Biochemist: A tryptophan stands out on a helix of our target, a Bacteroidota antibiotic biosynthesis monooxygenase, in a site rich in lysine and arginine.

Here is the target: MVIRVVRMYFKEEHVEDFLKLFDETKDQIRNFEGCQHLELLQDNGQEHILTTYSYWKDLKSLDRYRHSALFMEVWSQMKKYFAAKPIAFSCTKLVEVEGQKAEPQEKA

And the starting 68-residue minibinder: SSFRAMLRVLRRLRRRYEEYRDSYDFFDLFQDAFWDEYFRVLPELSEEDEDRVFDAYDDELEEYYESR

The two are predicted to dock like this:
Amino acid sequence: MVIRVVRMYFKEEHVEDFLKLFDETKDQIRNFEGCQHLELLQDNGQEHILTTYSYWKDLKSLDRYRHSALFMEVWSQMKKYFAAKPIAFSCTKLVEVEGQKAEPQEKA
Amino acid sequence: SSFRAMLRVLRRLRRRYEEYRDSYDFFDLFQDAFWDEYFRVLPELSEEDEDRVFDAYDDELEEYYESR
């Protein structure tokens, strides 16, 4: 499983334009073959900084999405909204830690 | 000038394309290099030449994916 993170710095006047574009395309992206998760995150301090956070079955699945007409159409529009260089990278999940839910805490 | 700033971006894009074309992570390397060049020259670019820079970027990405 591959985790893809794209942190974007939008021109403030174009944040709404991006949100509309994402709203129009999010279901197509989420249902693209090999996509396992998709979130849009907003920075708590700077509302014009938005991050997509997605899971893909493997690198091939992510690369297939990048080759798609869907991706090229979205990317060609959204990149004109950037005020600064985005930060983008892909990761492998090494460890996932689950919360404890089966045992009540005993108080001393 | 705007025209010369545009040509700098186009030339550097072509060099980075050739440098990265066989890399597995081509997209990330190429887009990173594009943004470095684009934002460096942006103050000198006219709106018209900015559009041409984006068109060239799109054309090189399309070329890459069609060649795979």
């Amino acid at each position: 499983m591959v985790i893809r993170v794209v942190r974007m710095y939008f021109k403030e006047e174009h944040v709404e334009d991006f949100l509309k574009l994402f709203d129009e395309t999010k279901d197509q992206i989420r249902n693209f073959e090999g996509c396992q998760h998709l979130e849009l995150l907003q920075d708590n301090g700077q509302e014009h900084i938005l991050t997509t956070y997605s899971y893909w079955k493997d690198l091939k699945s992510l690369d297939r999405y990048r080759h798609s007409a869907l991706f090229m159409e979205v990317w060609s529009q959204m990149k004109k909204y950037f005020a600064a260089k985005p930060i983008a990278f892909s990761c492998t999940k090494l460890v996932e830690v689950e919360g404890q839910k089966a045992e009540p805490q005993e108080k001393a | 000038s705007s025209f010369r700033a545009m040509l700098r971006v186009l030339r550097r894009l072509r060099r980075r394309y050739e440098e990265y074309r066989d890399s597995y992570d081509f997209f990330d390397l190429f887009q990173d290099a594009f943004w470095d060049e684009y934002f460096r020259v942006l103050p000198e670019l006219s709106e018209e030449d900015e559009d041409r820079v984006f068109d060239a970027y799109d054309d090189e990405l399309e070329e890459y994916y069609e060649s795979r």

How do they meet?

Structural biologist: Every structure and outcome here is computed, with nothing measured in an assay. That tryptophan is target Trp75. The binder's second and third helices lie against its helix, and the second also reaches the target loop from Phe82 to Pro86.

Biochemist: The starting design is the current lead. Relative to it, is Glu19Arg a tighter or a looser binder?

Structural biologist: Neither; predicted affinity is about the same, so the lead stays. On the binder's first helix, neither side chain keeps hold of the target, which may explain why reversing the charge matters little. Contacts shift elsewhere, including around binder Tyr24, without net benefit.

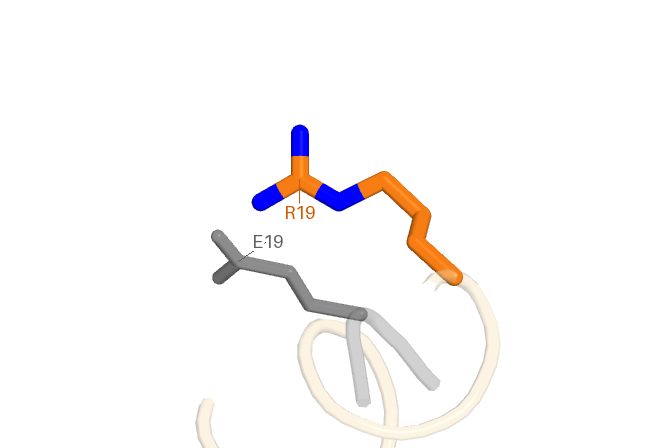
Glu19Arg, with the old binder laid onto the new pose, the old side chain gray and the new orange; target residues, blue in close-ups, are too distant to appear. In every panel, a dashed line is a polar contact in that particular model; the discussion ignores those that don't recur across predictions.

Biochemist: Up, down or flat: how does Phe27Trp affect binding?

Structural biologist: Flat, by prediction, so Phe27 stays. Either ring, projecting from the second helix, rests against target Arg66, Phe71 and Trp75. The patch seems to accept a larger aromatic group without rewarding it.

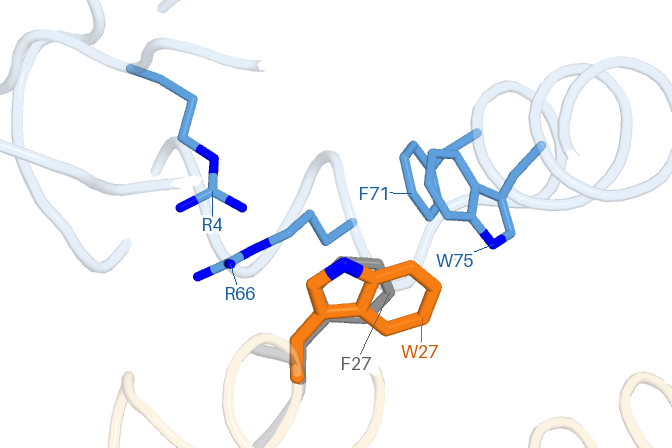
Phe27Trp beside target Arg4, Arg66, Phe71 and Trp75.

Biochemist: Would swapping the current lead for Trp35Thr improve our hit?

Structural biologist: No, it's a large predicted setback. Binder Trp35, on the second helix, spans target Lys79, Phe82, Lys85 and Pro86. The threonine variant cannot be placed reliably, but such a small side chain presumably leaves much of that surface uncovered.

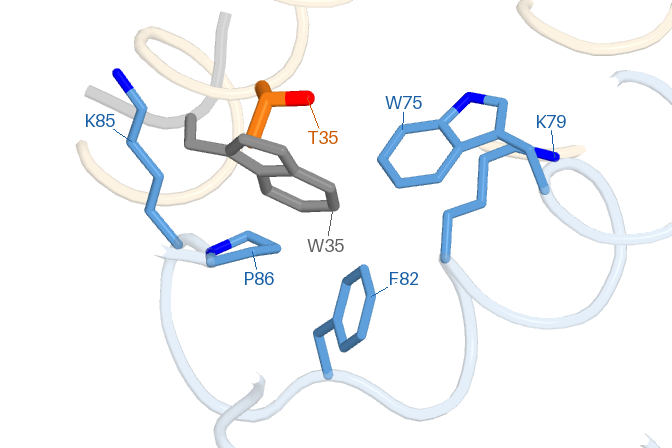
Trp35Thr with target Trp75, Lys79, Phe82, Lys85 and Pro86.

Biochemist: Is binding lost with Phe27Arg?

Structural biologist: Yes, predicted binding declines. The resulting pose is too uncertain to read contacts from. Plausibly, replacing the ring sacrifices packing against target Phe71 and Trp75 while bringing positive charge near target Arg66.

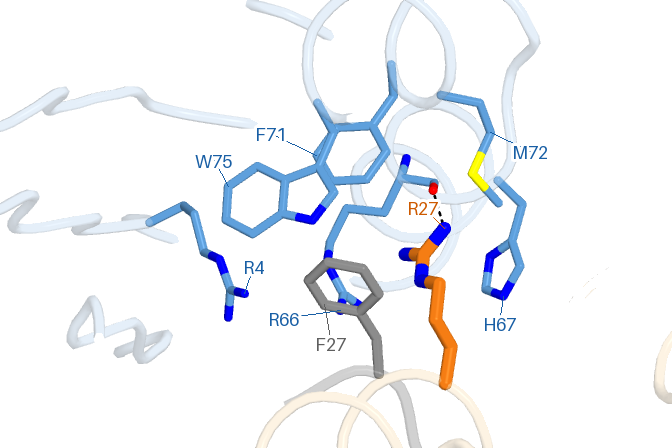
Phe27Arg among target Arg4, Arg66, Phe71 and Trp75.

Biochemist: Your verdict on Tyr24Met: tighter, looser or the same?

Structural biologist: About the same in the model, so we still hold the starting design. Tyr24, in a binder loop, leans on target Leu59, whereas methionine finds no lasting partner. Binder Asp36 also stops packing against target Lys85. Neither contact appears decisive.

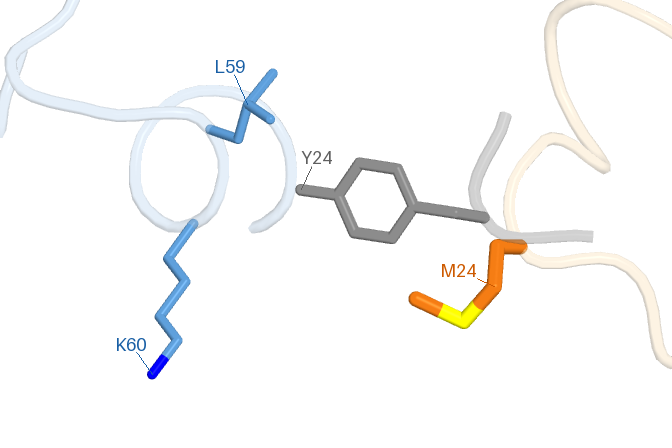
Tyr24Met near target Leu59 and Lys60.

Biochemist: Is Phe39Tyr deleterious to binding?

Structural biologist: Yes, it's predicted to be. Phe39, on the second helix, nestles against target Phe82, Ala83, Ala84 and Lys85. Tyrosine keeps most of that, but trades packing against Phe82 for a hydrogen bond to its backbone. That bond may not repay the lost packing and the cost of stripping water from the hydroxyl.

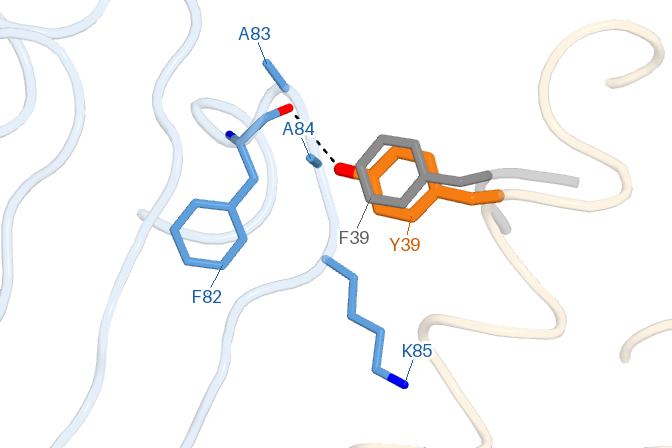
Phe39Tyr against target Phe82, Ala83, Ala84 and Lys85.

Biochemist: In the next round, is Phe54His tighter or looser than the current lead?

Structural biologist: Tighter, as computed, and it becomes the current lead. On the third helix, histidine retains phenylalanine's packing against target Lys79 and Lys80 and adds hydrogen bonding to Lys79, including through backbone. A polar ring seems better suited to these lysines. Elsewhere, binder Tyr24 gains contact with target Lys60, Asp63 and Arg66, while binder Asp32 loses its packing against target Lys85.

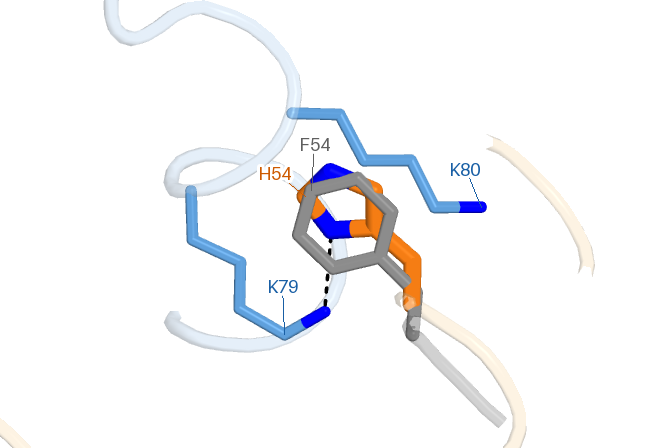
Phe54His beside target Lys79 and Lys80.

Biochemist: Does Gln31Thr send binding up, down or leave it flat?

Structural biologist: Up, by a large predicted margin, so the current lead now carries Gln31Thr + Phe54His. Both glutamine and threonine touch target Trp75 from the second helix, but now binder Trp35 reaches Trp75 too. The shorter, branched side chain may let those rings settle together. The gain comes despite binder Tyr65 and Arg68 losing some contacts around target Arg66, His67 and Met72.

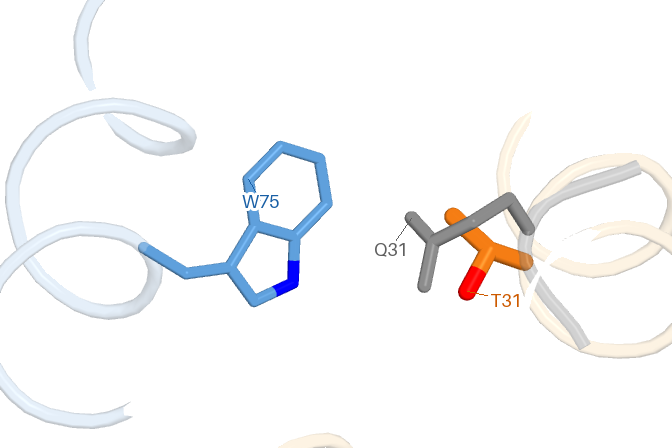
Gln31Thr beside target Trp75.

Biochemist: Would reverting with His54Phe improve on the current lead?

Structural biologist: No, the prediction is a setback. Phenylalanine still lies against target Lys79 and Lys80, but the hydrogen bonding to Lys79 disappears. Histidine thus appears to contribute with Thr31 present as well, and it stays.

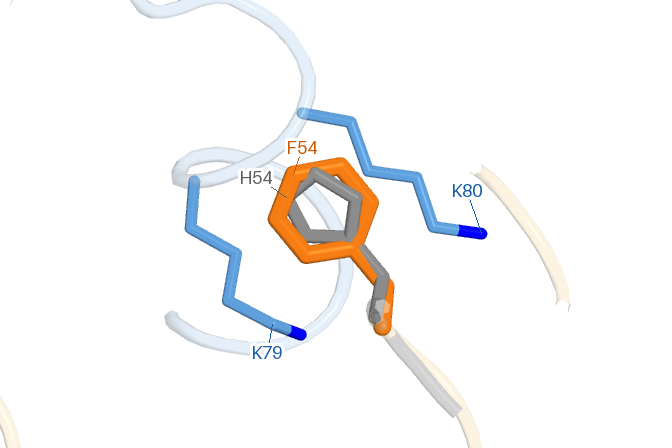
His54Phe with target Lys79 and Lys80.

Biochemist: Do we lose binding with Asp32Leu?

Structural biologist: Yes, modelled binding falls sharply. Asp32, on the second helix, forms a salt bridge with target Lys85; leucine merely rests against that lysine. Hydrophobic contact is apparently a poor substitute for charge pairing here.

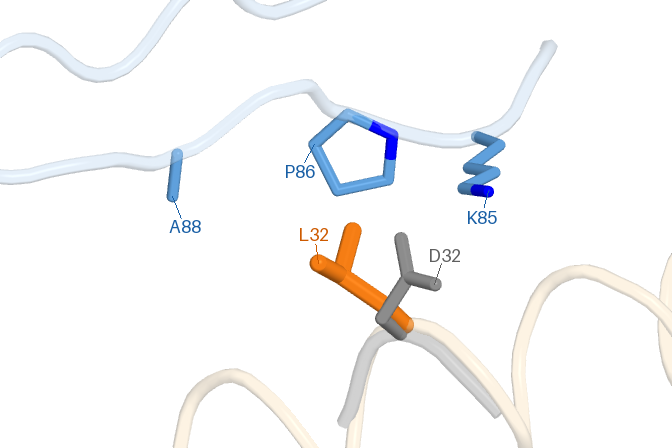
Asp32Leu near target Lys85, Pro86 and Ala88.

Biochemist: Tighter, looser or the same for Glu62Arg?

Structural biologist: Much the same, by prediction, and the mutation isn't kept. Glu62, on the third helix, sits against target Met72, which arginine only grazes. That suggests a peripheral position where charge counts for little.

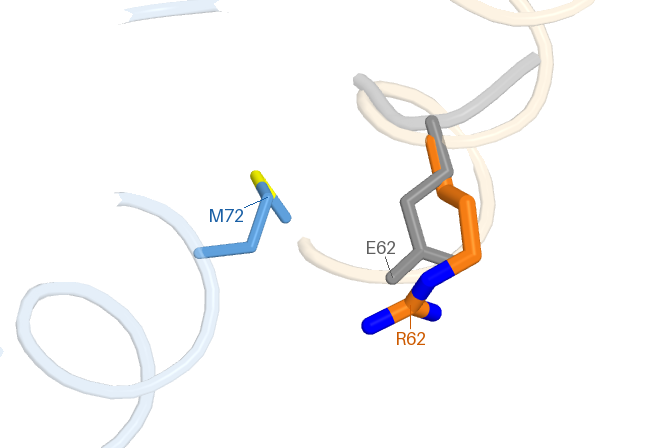
Glu62Arg beside target Met72.

Biochemist: Is Asp58Glu deleterious?

Structural biologist: Yes, strongly so in the prediction. From the third helix, either acid touches target Ser76 and forms a salt bridge with target Lys79. However, binder His54 loses its hydrogen bonding to Lys79 and its packing against target Lys80. The extra methylene may disturb an arrangement in which both binder positions share Lys79.

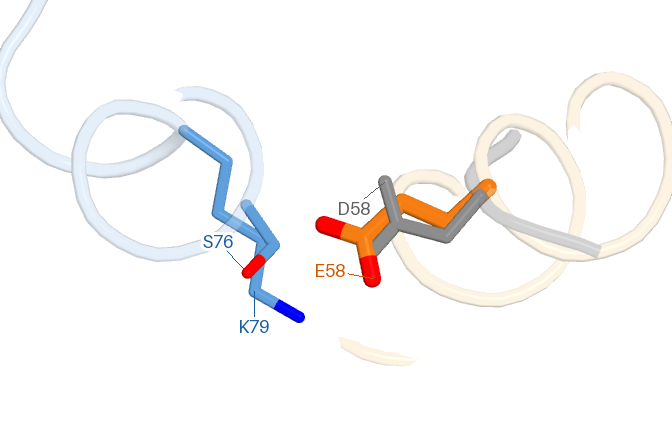
Asp58Glu with target Ser76 and Lys79.

Biochemist: And is Asp58Gln tighter or looser than the current lead?

Structural biologist: Looser, as modelled. Glutamine lies against target Ser76 and Lys79 but cannot make aspartate's salt bridge, and a new contact between binder Tyr65 and target Met72 doesn't compensate. Charge is probably only part of the story, since glutamate keeps it and fares worse.

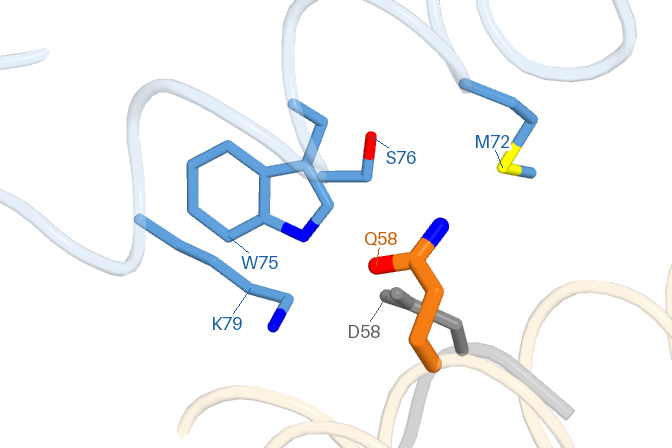
Asp58Gln among target Met72, Trp75, Ser76 and Lys79.

Biochemist: Up, down or flat for Tyr57Gln?

Structural biologist: Predicted binding goes down. Tyr57, on the third helix, hydrogen-bonds to target Trp75 and presses against both Trp75 and Lys79. Glutamine hydrogen-bonds to both but loses the packing, suggesting that the ring's surface matters. New contacts elsewhere, including a salt bridge from binder Glu50 to target Lys11, don't rescue it.

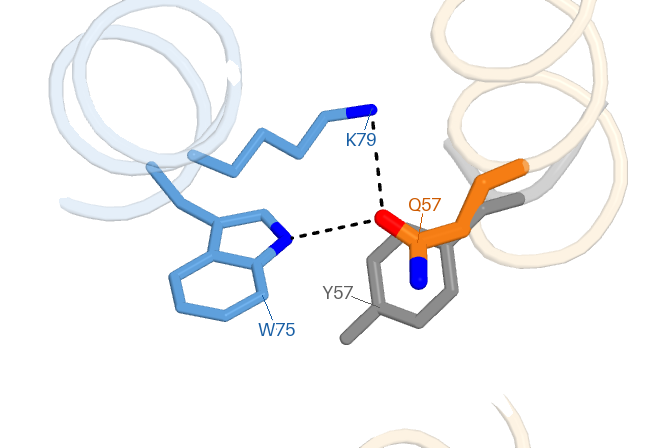
Tyr57Gln beside target Trp75 and Lys79.

Biochemist: Would Phe27Met give us a better hit?

Structural biologist: No, it's a major computed setback. Methionine meets target Arg66, Phe71 and Trp75 just as phenylalanine does, so the contacts don't explain it. Since tryptophan is tolerated and arginine isn't, I infer a preference for an aromatic ring.

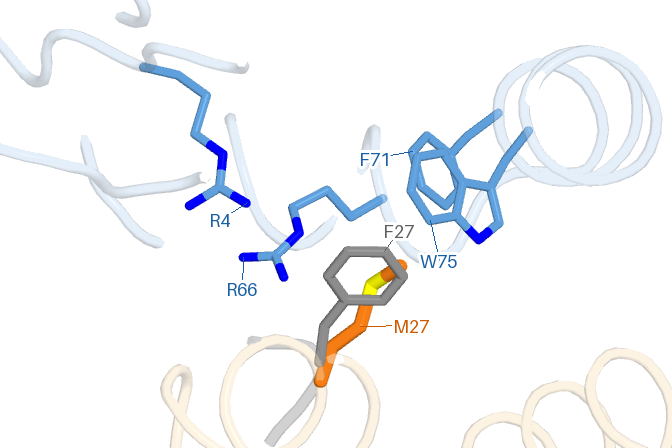
Phe27Met with target Arg4, Arg66, Phe71 and Trp75.

Biochemist: Is binding lost with Asp58Thr?

Structural biologist: Yes, expected binding drops steeply. Aspartate's salt bridge is gone, and threonine only brushes target Met72, Ser76 and Lys79. Binder Thr31 also loses touch with target Trp75. Taken together, the mutations here suggest that both aspartate's charge and its shape matter.

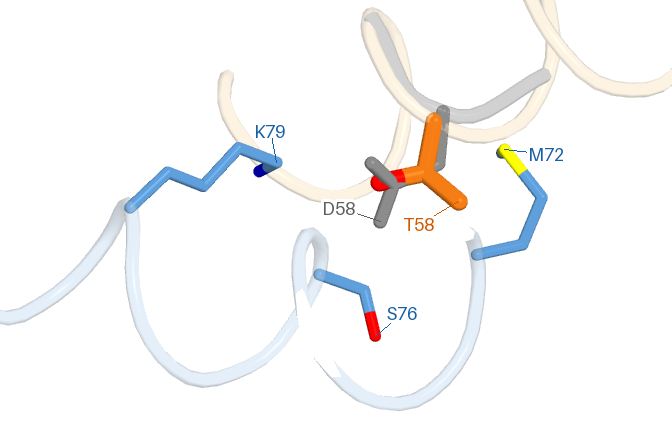
Asp58Thr near target Met72, Ser76 and Lys79.

Biochemist: Which design comes out best overall?

Structural biologist: Gln31Thr + Phe54His, predicted to bind far better than the start, with a confidently modelled interface.

Its sequence is: SSFRAMLRVLRRLRRRYEEYRDSYDFFDLFTDAFWDEYFRVLPELSEEDEDRVHDAYDDELEEYYESR

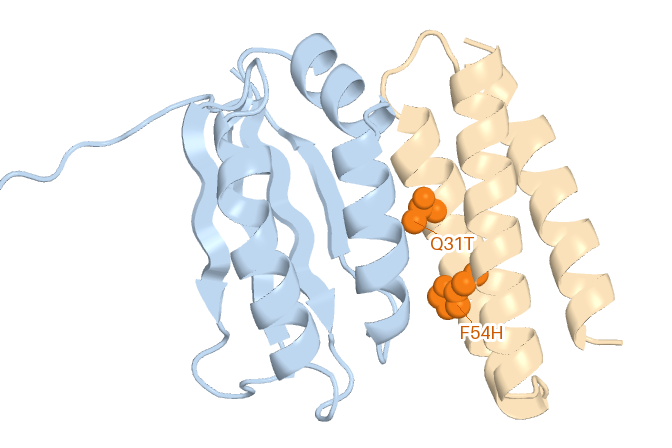
The final complex, target pale blue and binder pale orange, with the side chains changed by Gln31Thr + Phe54His as orange spheres.

Biochemist: So what does this target want from a binder?

Structural biologist: The predictions favor rings around target Trp75: phenylalanine or tryptophan at binder position 27, tryptophan at 35 and tyrosine at 57, with a compact threonine at 31. Binder Phe39 covers the neighboring target loop.

The target's basic residues call for well-fitted polar partners: binder His54 and Asp58 for Lys79, and binder Asp32 for Lys85. Binder Asp36 also pairs with Lys85, and binder Asp28 with target Arg4 and Arg66, though no round tests them. Binder positions 19, 24 and 62 tolerate the mutations tried.

On these predictions, avoid removing the binder's rings at 27, 35 or 57, adding a hydroxyl at 39, putting hydrophobic residues at 32 or 54, and replacing Asp58, even with glutamate.